Designing a minibinder against a TlpA family protein disulfide reductase

The target was a TlpA family protein disulfide reductase from Cutibacterium acnes.

Target sequence: KGGGPMPDHGLQCLGEGPTVSMSRATSRGVTVVTIWASWCRPCRSEAPLIANAYRRYHDRVHFLGIDYAESDASEAISFAGDAGLTFPHLQDPDSTIQGAWQISGVPVTFIVRDGTIVTRHSGQWRSQRELDSAIDKVIKRTP

Starting minibinder: SSYKELAEKLKGKSKEEKAEIVEEYFKENGIELKLEDEDQRAVLEASVAMFENMGEFFDWLEEQ

The two are predicted to dock like this:
């Protein structure tokens, strides 16, 4: 269960690029934020579920990835492409979100609605139904 | 930034040209994906989509 605003934290685009304000990027609509790393086996295991959810929900839900605690952007990009995670990704190679977001490891999924964290899921999703149900609950909730 | 330059380079290009541009970008960064391999081609094509979606995302952010 989440709660509270998405913190205003700046993260650079994966593969070098401008810094994106997380509060701004998640301020409108529903956003699934998936925090992962290519070296993370549970992240690799759940990636097909995330890719399937993106294909199903992308017209109603924004998806945003964060490559966490990984300095090799090329390896991360190759993994994301191979897994079909074709939505935008940011990077946090120095783990700057660890304390501020209370991240104890990856994977972590936040579902953010209009800037407010509604769902926080730590650990891999166990099934497509579990992930899809979590997204559906946020979409169907009246503000 | 290097991502913004890549996204701009992809604009107006054919599907084949886009794949070649991203293939070269990966090669410059130590990632070898070969277009003649069906599975590797699929990864390369997904990567093109990823870079294009990143460009659209930045355009959207600038409008916010």
């Amino acid at each position: 269960k989440g709660g509270g605003p998405m913190p205003d934290h700046g993260l650079q685009c994966l593969g070098e690029g401008p810094t994106v304000s997380m509060s701004r990027a998640t301020s409108r609509g529903v956003t699934v934020v998936t925090i992962w790393a290519s070296w993370c086996r549970p992240c690799r295991s759940e990636a097909p579920l995330i890719a399937n959810a993106y294909r199903r929900y992308h017209d109603r839900v924004h998806f945003l990835g964060i490559d966490y605690a990984e300095s090799d952007a090329s390896e991360a990009i190759s993994f994301a492409g191979d897994a079909g995670l074709t939505f935008p990704h940011l990077q946090d190679p120095d783990s700057t979100i660890q304390g501020a977001w209370q991240i104890s490891g990856v994977p972590v999924t936040f579902i953010v609605r209009d800037g407010t964290i509604v769902t926080r899921h730590s650990g891999q999703w166990r099934s497509q139904r579990e992930l899809d149900s979590a997204i559906d609950k946020v979409i169907k909730r009246t503000p | 930034s290097s991502y913004k330059e890549l996204a701009e380079k992809l604009k107006g290009k054919s599907k084949e040209e886009k794949a070649e541009i991203v293939e070269e970008y990966f090669k410059e960064n130590g990632i070898e994906l070969k277009l003649e391999d069906e599975d590797q081609r699929a990864v390369l094509e997904a990567s093109v989509a990823m870079f294009e979606n990143m460009g659209e995302f930045f355009d959207w952010l600038e409008e916010q």

However plausible they look, all the structures and binding effects here were computed, not measured.

1. From what the model said, F58->E/Q64->N likely diminished binding. The binder's F58 had rested against target P18, and its Q64 had hydrogen-bonded to target R28. This candidate could not be placed reliably, perhaps because a charged glutamate suits a proline ring poorly, or because asparagine has less reach.

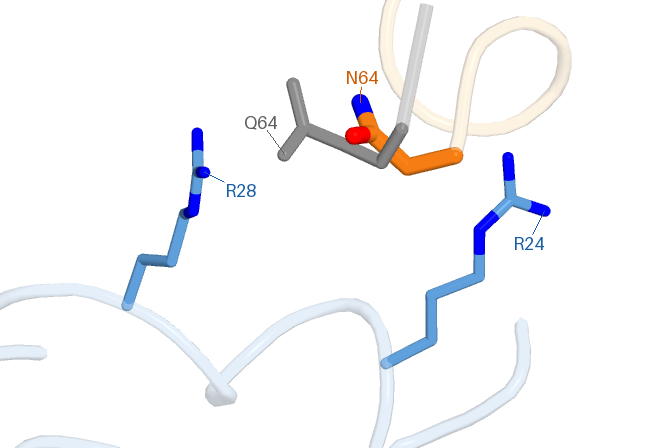
Q64->N near target R24 and R28, overlaid on the earlier pose, with the old side chain gray, the new one orange and target residues blue. Throughout, dashed lines are the polar contacts of just the one model drawn; the description keeps to bonds found in a majority of the models.

2. The binder bearing M54->Y/L61->M/E62->L was predicted to underperform the starting design. Its M54 had lain against target C13 and P88, and L61 against V20 and A25, while E62 had no lasting contact. The new arrangement was uncertain, but a rigid tyrosine may fit badly where methionine could bend.

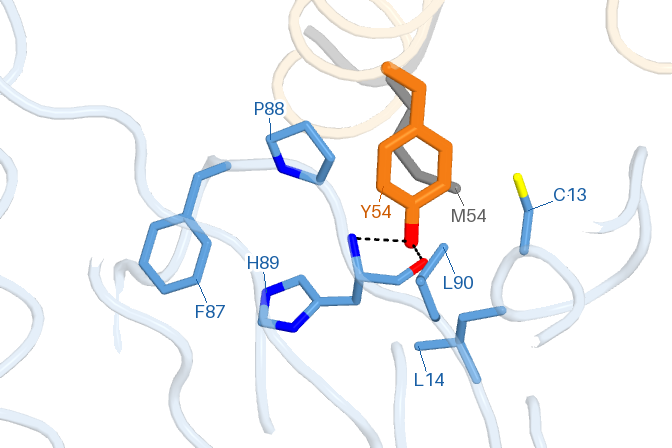
M54->Y among target C13, P88, H89 and L90.

3. The S2->N/A49->G candidate was built from the starting design and was modelled as neither stronger nor weaker. Binder position 2 stayed peripheral, and losing the A49 methyl group loosened contact with target T86. New contacts from binder Y3 to target E16 and G17 may have offset the losses. Neither change was kept.

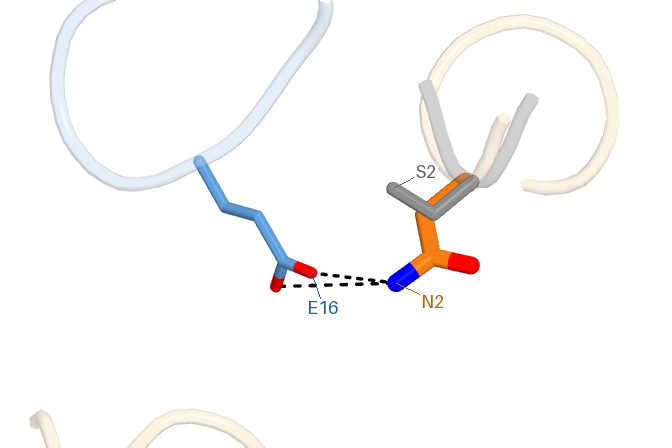
S2->N beside target E16, with the old binder overlaid on the new pose.

4. According to the model, F26->K/L61->A/Q64->D likely weakened binding. These binder positions had met target I77, V20 with A25, and R28, respectively. No dependable pose emerged, though giving up two large hydrophobic side chains was a plausible cost.

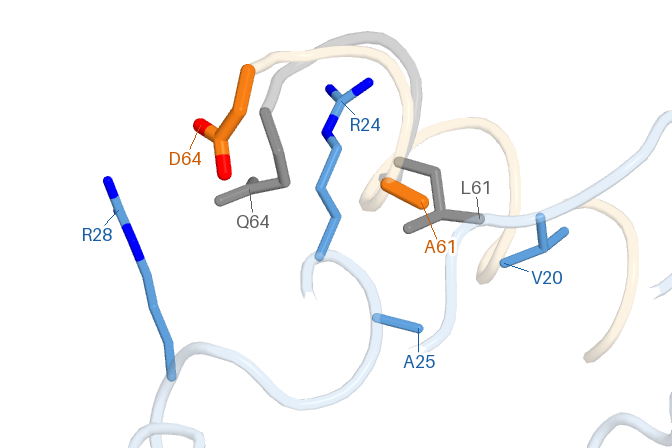
L61->A/Q64->D near target V20, R24, A25 and R28.

5. The candidate carrying N53->Y/W60->V fell far below the starting design in the predictions. Binder N53 had hydrogen-bonded to target Y54 and the T86 backbone, whereas W60 had only grazed R24 and A25. The resulting geometry was unclear, but tyrosine probably could not replace that compact amide.

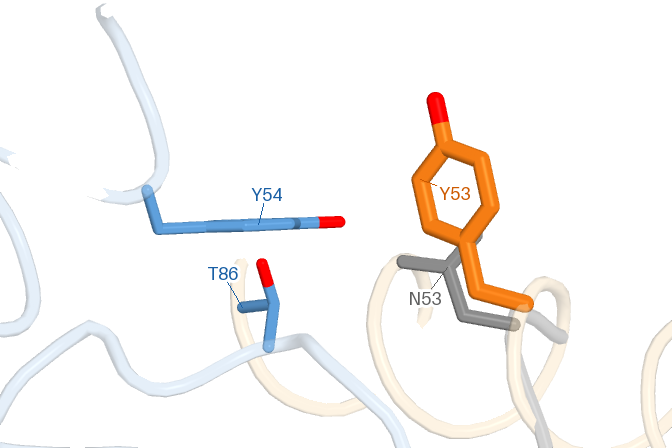
N53->Y near target Y54 and T86, overlaid on the earlier pose.

6. The F51->V/F57->A/F58->W candidate, also made from the starting design, was the weaker predicted binder. Binder F51 had covered target I77, F57 had spanned V20, A25, L64 and P88, and F58 had met P18. Shrinking the first two may have removed too much hydrophobic surface, although the model found no convincing placement.

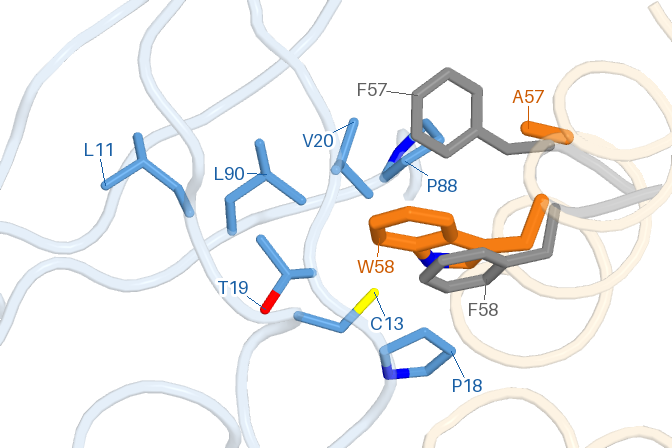
F57->A/F58->W near target C13, P18, V20 and P88, overlaid on the earlier pose.

7. The model suggested that F26->L/N29->L/F57->L likely enhanced binding. Binder L26 only brushed target I77, position 29 lost its backbone hydrogen bond to S74, and L57 kept just P88. Meanwhile, binder I31 gained target I77, and W60 gained R24 and R28. Smaller side chains may have let the binder settle differently, since the changed positions' own contacts did not explain the gain. This became the best design so far.

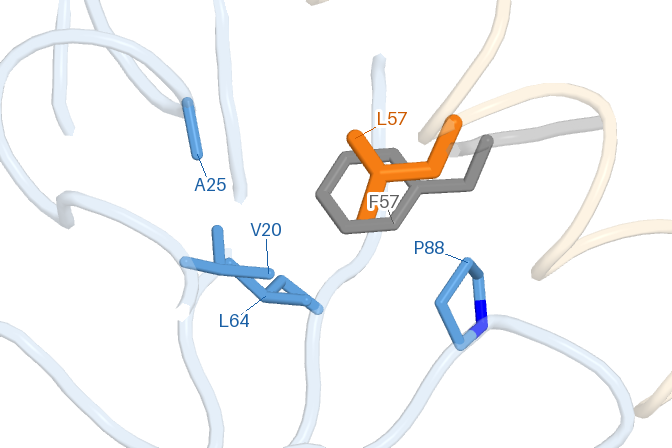
F57->L among target V20, A25, L64 and P88.

8. The binder bearing Y3->V/V43->I was predicted to outperform the best design so far by a wide margin. Its Y3 had contacted target C13 and hydrogen-bonded to the L14 backbone. V3 instead lay along G15 and E16, making a backbone-to-backbone hydrogen bond with E16, perhaps because a small side chain let the chains approach. Binder K4 gained target P18, and Y25 bonded to the G15 backbone. I43 kept valine's partners, target G81 and D82. Both changes were carried forward.

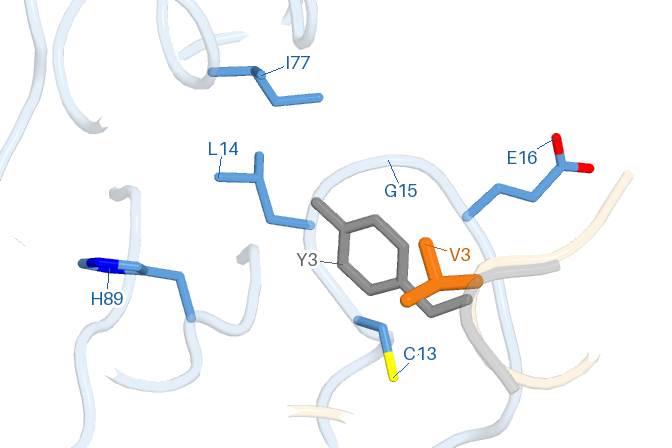
Y3->V beside target C13, L14, G15 and E16.

9. The V3->I/L61->F candidate, built on that design, was computed to bind far more weakly. Binder I3 kept the bond to target E16 but shifted toward C13, which binder M54 no longer touched. F61 added target A25 but lost the backbone hydrogen bond to R24. Extra bulk at either position may have disturbed the fit.

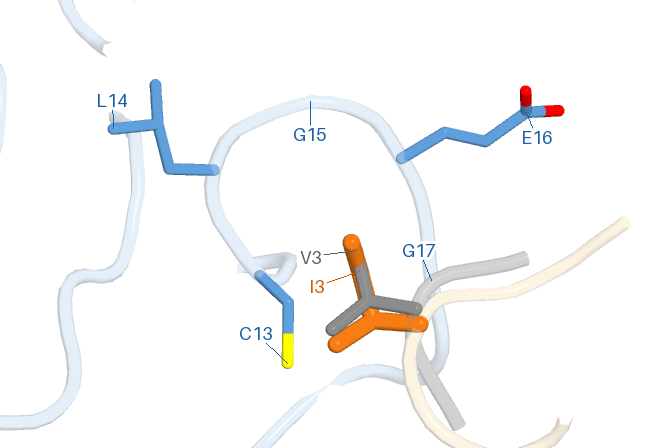
V3->I beside target C13, G15 and E16.

10. By the model's account, Y25->E/M54->I likely reduced binding sharply. Binder Y25 had bonded to the target's G15 backbone, and M54 had reached C13, P88 and H89. The pose was unresolved, but glutamate lacks tyrosine's hydroxyl donor, and branched isoleucine lacks methionine's reach.

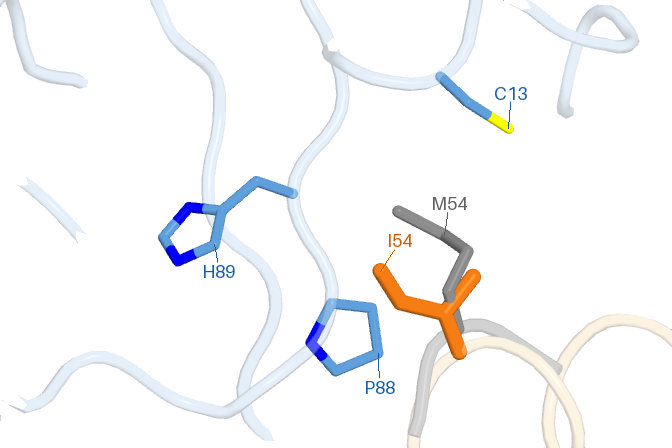
M54->I near target C13, P88 and H89, overlaid on the earlier pose.

11. With I31->A/F58->W, the binder was predicted to perform like the best design so far. Its A31 largely withdrew from target S74 and I77, while the broader W58 ring added V20 to C13 and P18. The effects may have cancelled, or both may have been small. Neither change was kept.

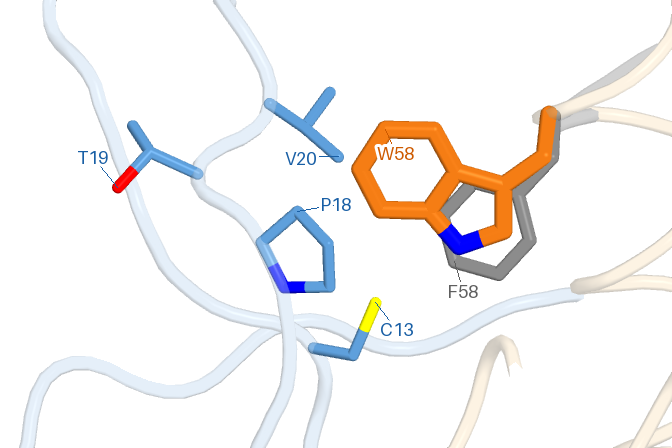
F58->W against target C13, P18 and V20.

12. The V3->I/F58->N/L61->I candidate came from the same parent and was the weaker binder in the model. Binder I3 held its contacts and added target C13, but small, polar N58 only skimmed the hydrophobic patch around P18. I61 lost the backbone bond to target R24, and binder Y25 lost its bond to G15. Any of these losses could have contributed.

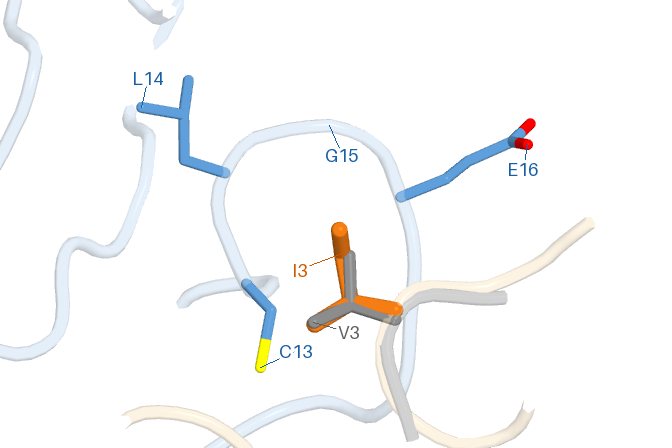
V3->I alongside target C13, L14, G15 and E16.

13. The predictions indicated that S2->F/W60->N/L61->D likely diminished binding greatly. Binder S2 had been marginal, but W60 had leaned on target A25 and R28, and L61 on V20 and R24. With no trustworthy pose, I could only infer that short polar groups were poor substitutes, even with arginines near the aspartate.

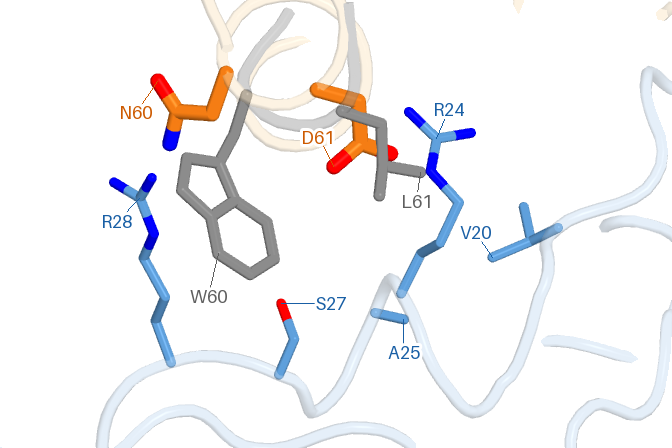
W60->N/L61->D near target V20, R24, A25 and R28, overlaid on the earlier pose.

14. The binder bearing S1->M/F58->Y outperformed the best design so far in the predictions. Its M1 made no persistent contact. Y58 kept target C13 and P18, added V20, and hydrogen-bonded to the P18 backbone. Binder F51 also gained target I77, and M54 exchanged H89 for L90. The added hydroxyl was the likelier cause, though it was not tested alone. Both changes were carried forward.

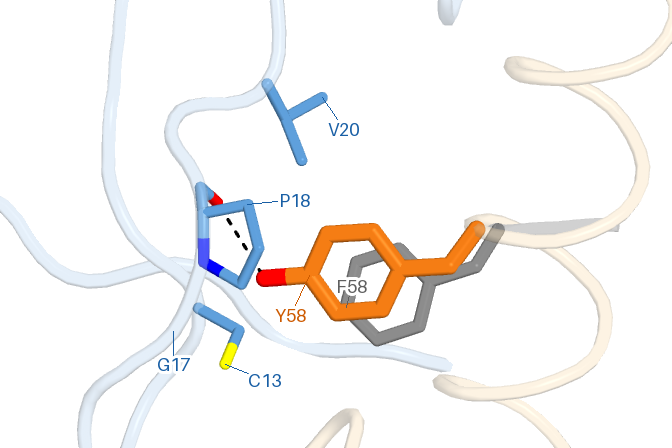
F58->Y against target C13, G17, P18 and V20.

15. The N53->Y/Q64->A candidate was built from this new design and was expected to bind much more weakly. Binder Y53 still touched target P88, but the hydrogen bonds to Y54 and the T86 backbone were gone. Binder position 64 scarcely met the target before or after, which, together with candidate 5, pointed to the loss of asparagine.

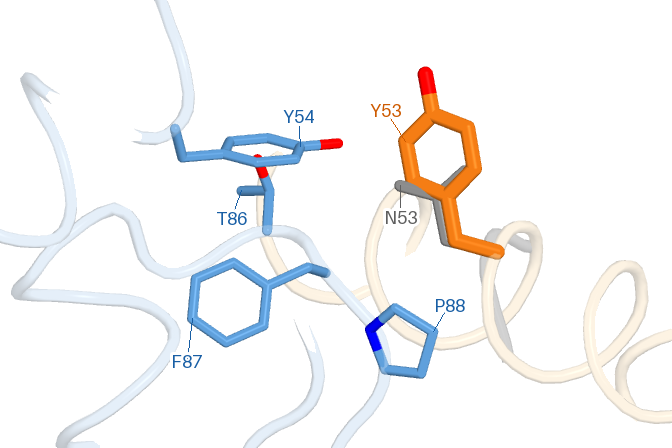
N53->Y among target Y54, T86, F87 and P88.

16. From what the model said, L29->R/A46->L likely impaired binding severely. Binder R29 made a backbone hydrogen bond to target S74, and L46 added T86 to G81. Yet binder I43 lost target G81, and Y25 lost its bond to G15. Leucine may have wedged open a spot where alanine allowed a close approach.

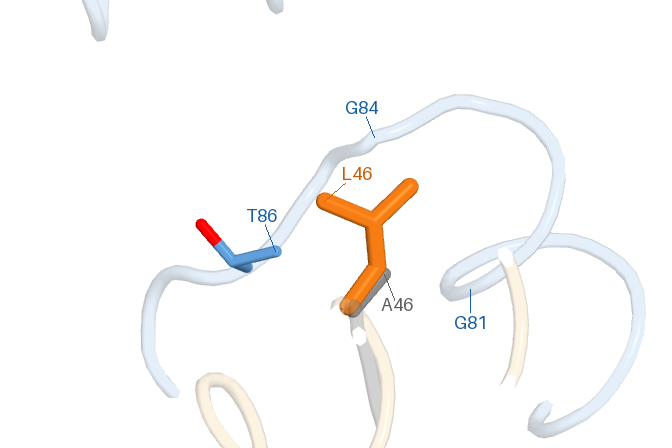
A46->L beside target G81, G84 and T86.

17. The candidate carrying I31->Y/M54->W/Y58->M was predicted to fall well short of the best design so far. Binder I31 had met target S74 and I77, and M54 had nestled among C13, P88 and L90. The complex could not be modelled with confidence. The new rings may have crowded those sites, and M58 had no hydroxyl to offer target P18.

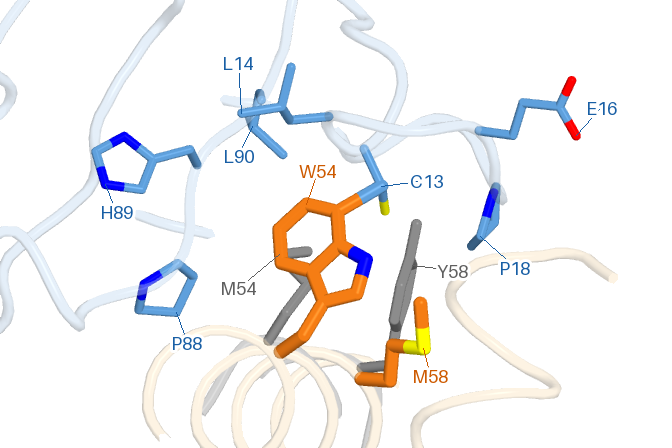
M54->W/Y58->M near target C13, P18, P88 and L90.

18. The Y25->F/M50->F/Q64->E candidate, made from the same design, was by far the weaker predicted binder. Without a hydroxyl, binder F25 lost hold of target G15. F50 added target P88 to T86 and H89, but binder F51 lost I77, possibly through crowding. A new salt bridge from binder E64 to target R28 did not make up the difference.

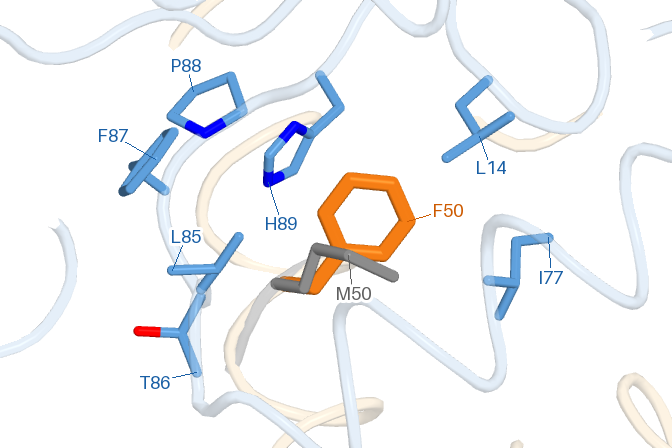
M50->F among target I77, T86, P88 and H89.

The best design overall was candidate 14, which combined S1->M/Y3->V/F26->L/N29->L/V43->I/F57->L/F58->Y. It had a confidently modelled interface and was predicted to bind far better than the start.

Final sequence: MSVKELAEKLKGKSKEEKAEIVEEYLKELGIELKLEDEDQRAILEASVAMFENMGELYDWLEEQ

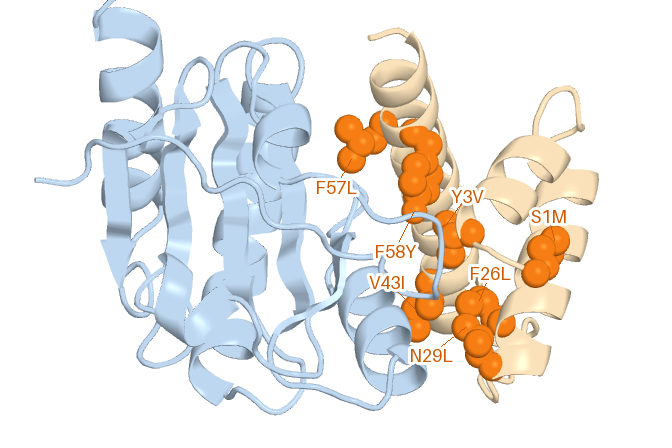
The final complex, with the target pale blue, the binder pale orange and side chains that differ from the start as orange spheres.

So what did this target want? Because the changes came in groups, preferences at single positions remained inferences. The predictions favored a hydrophobic face on the binder's third helix, with flexible M50 and M54 along target T86 to L90, F51 on I77, L57 on P88, W60 on R28 and L61 on V20. At that helix's other end, they favored I43 and a small A46 against target G81.

They also favored hydrogen bonds to the target's backbone: from the main chain of a compact binder V3 to E16, from tyrosines at binder 25 and 58 to G15 and P18, and from binder N53 to T86, with a further bond to the side chain of target Y54.

The predictions argued against replacing binder Y25, N53, M54 or L61, adding bulk at 3, 46 or 50, and putting short polar side chains at 58, 60 or 61. Extra contacts seemed a poor trade whenever those hydrogen bonds were lost.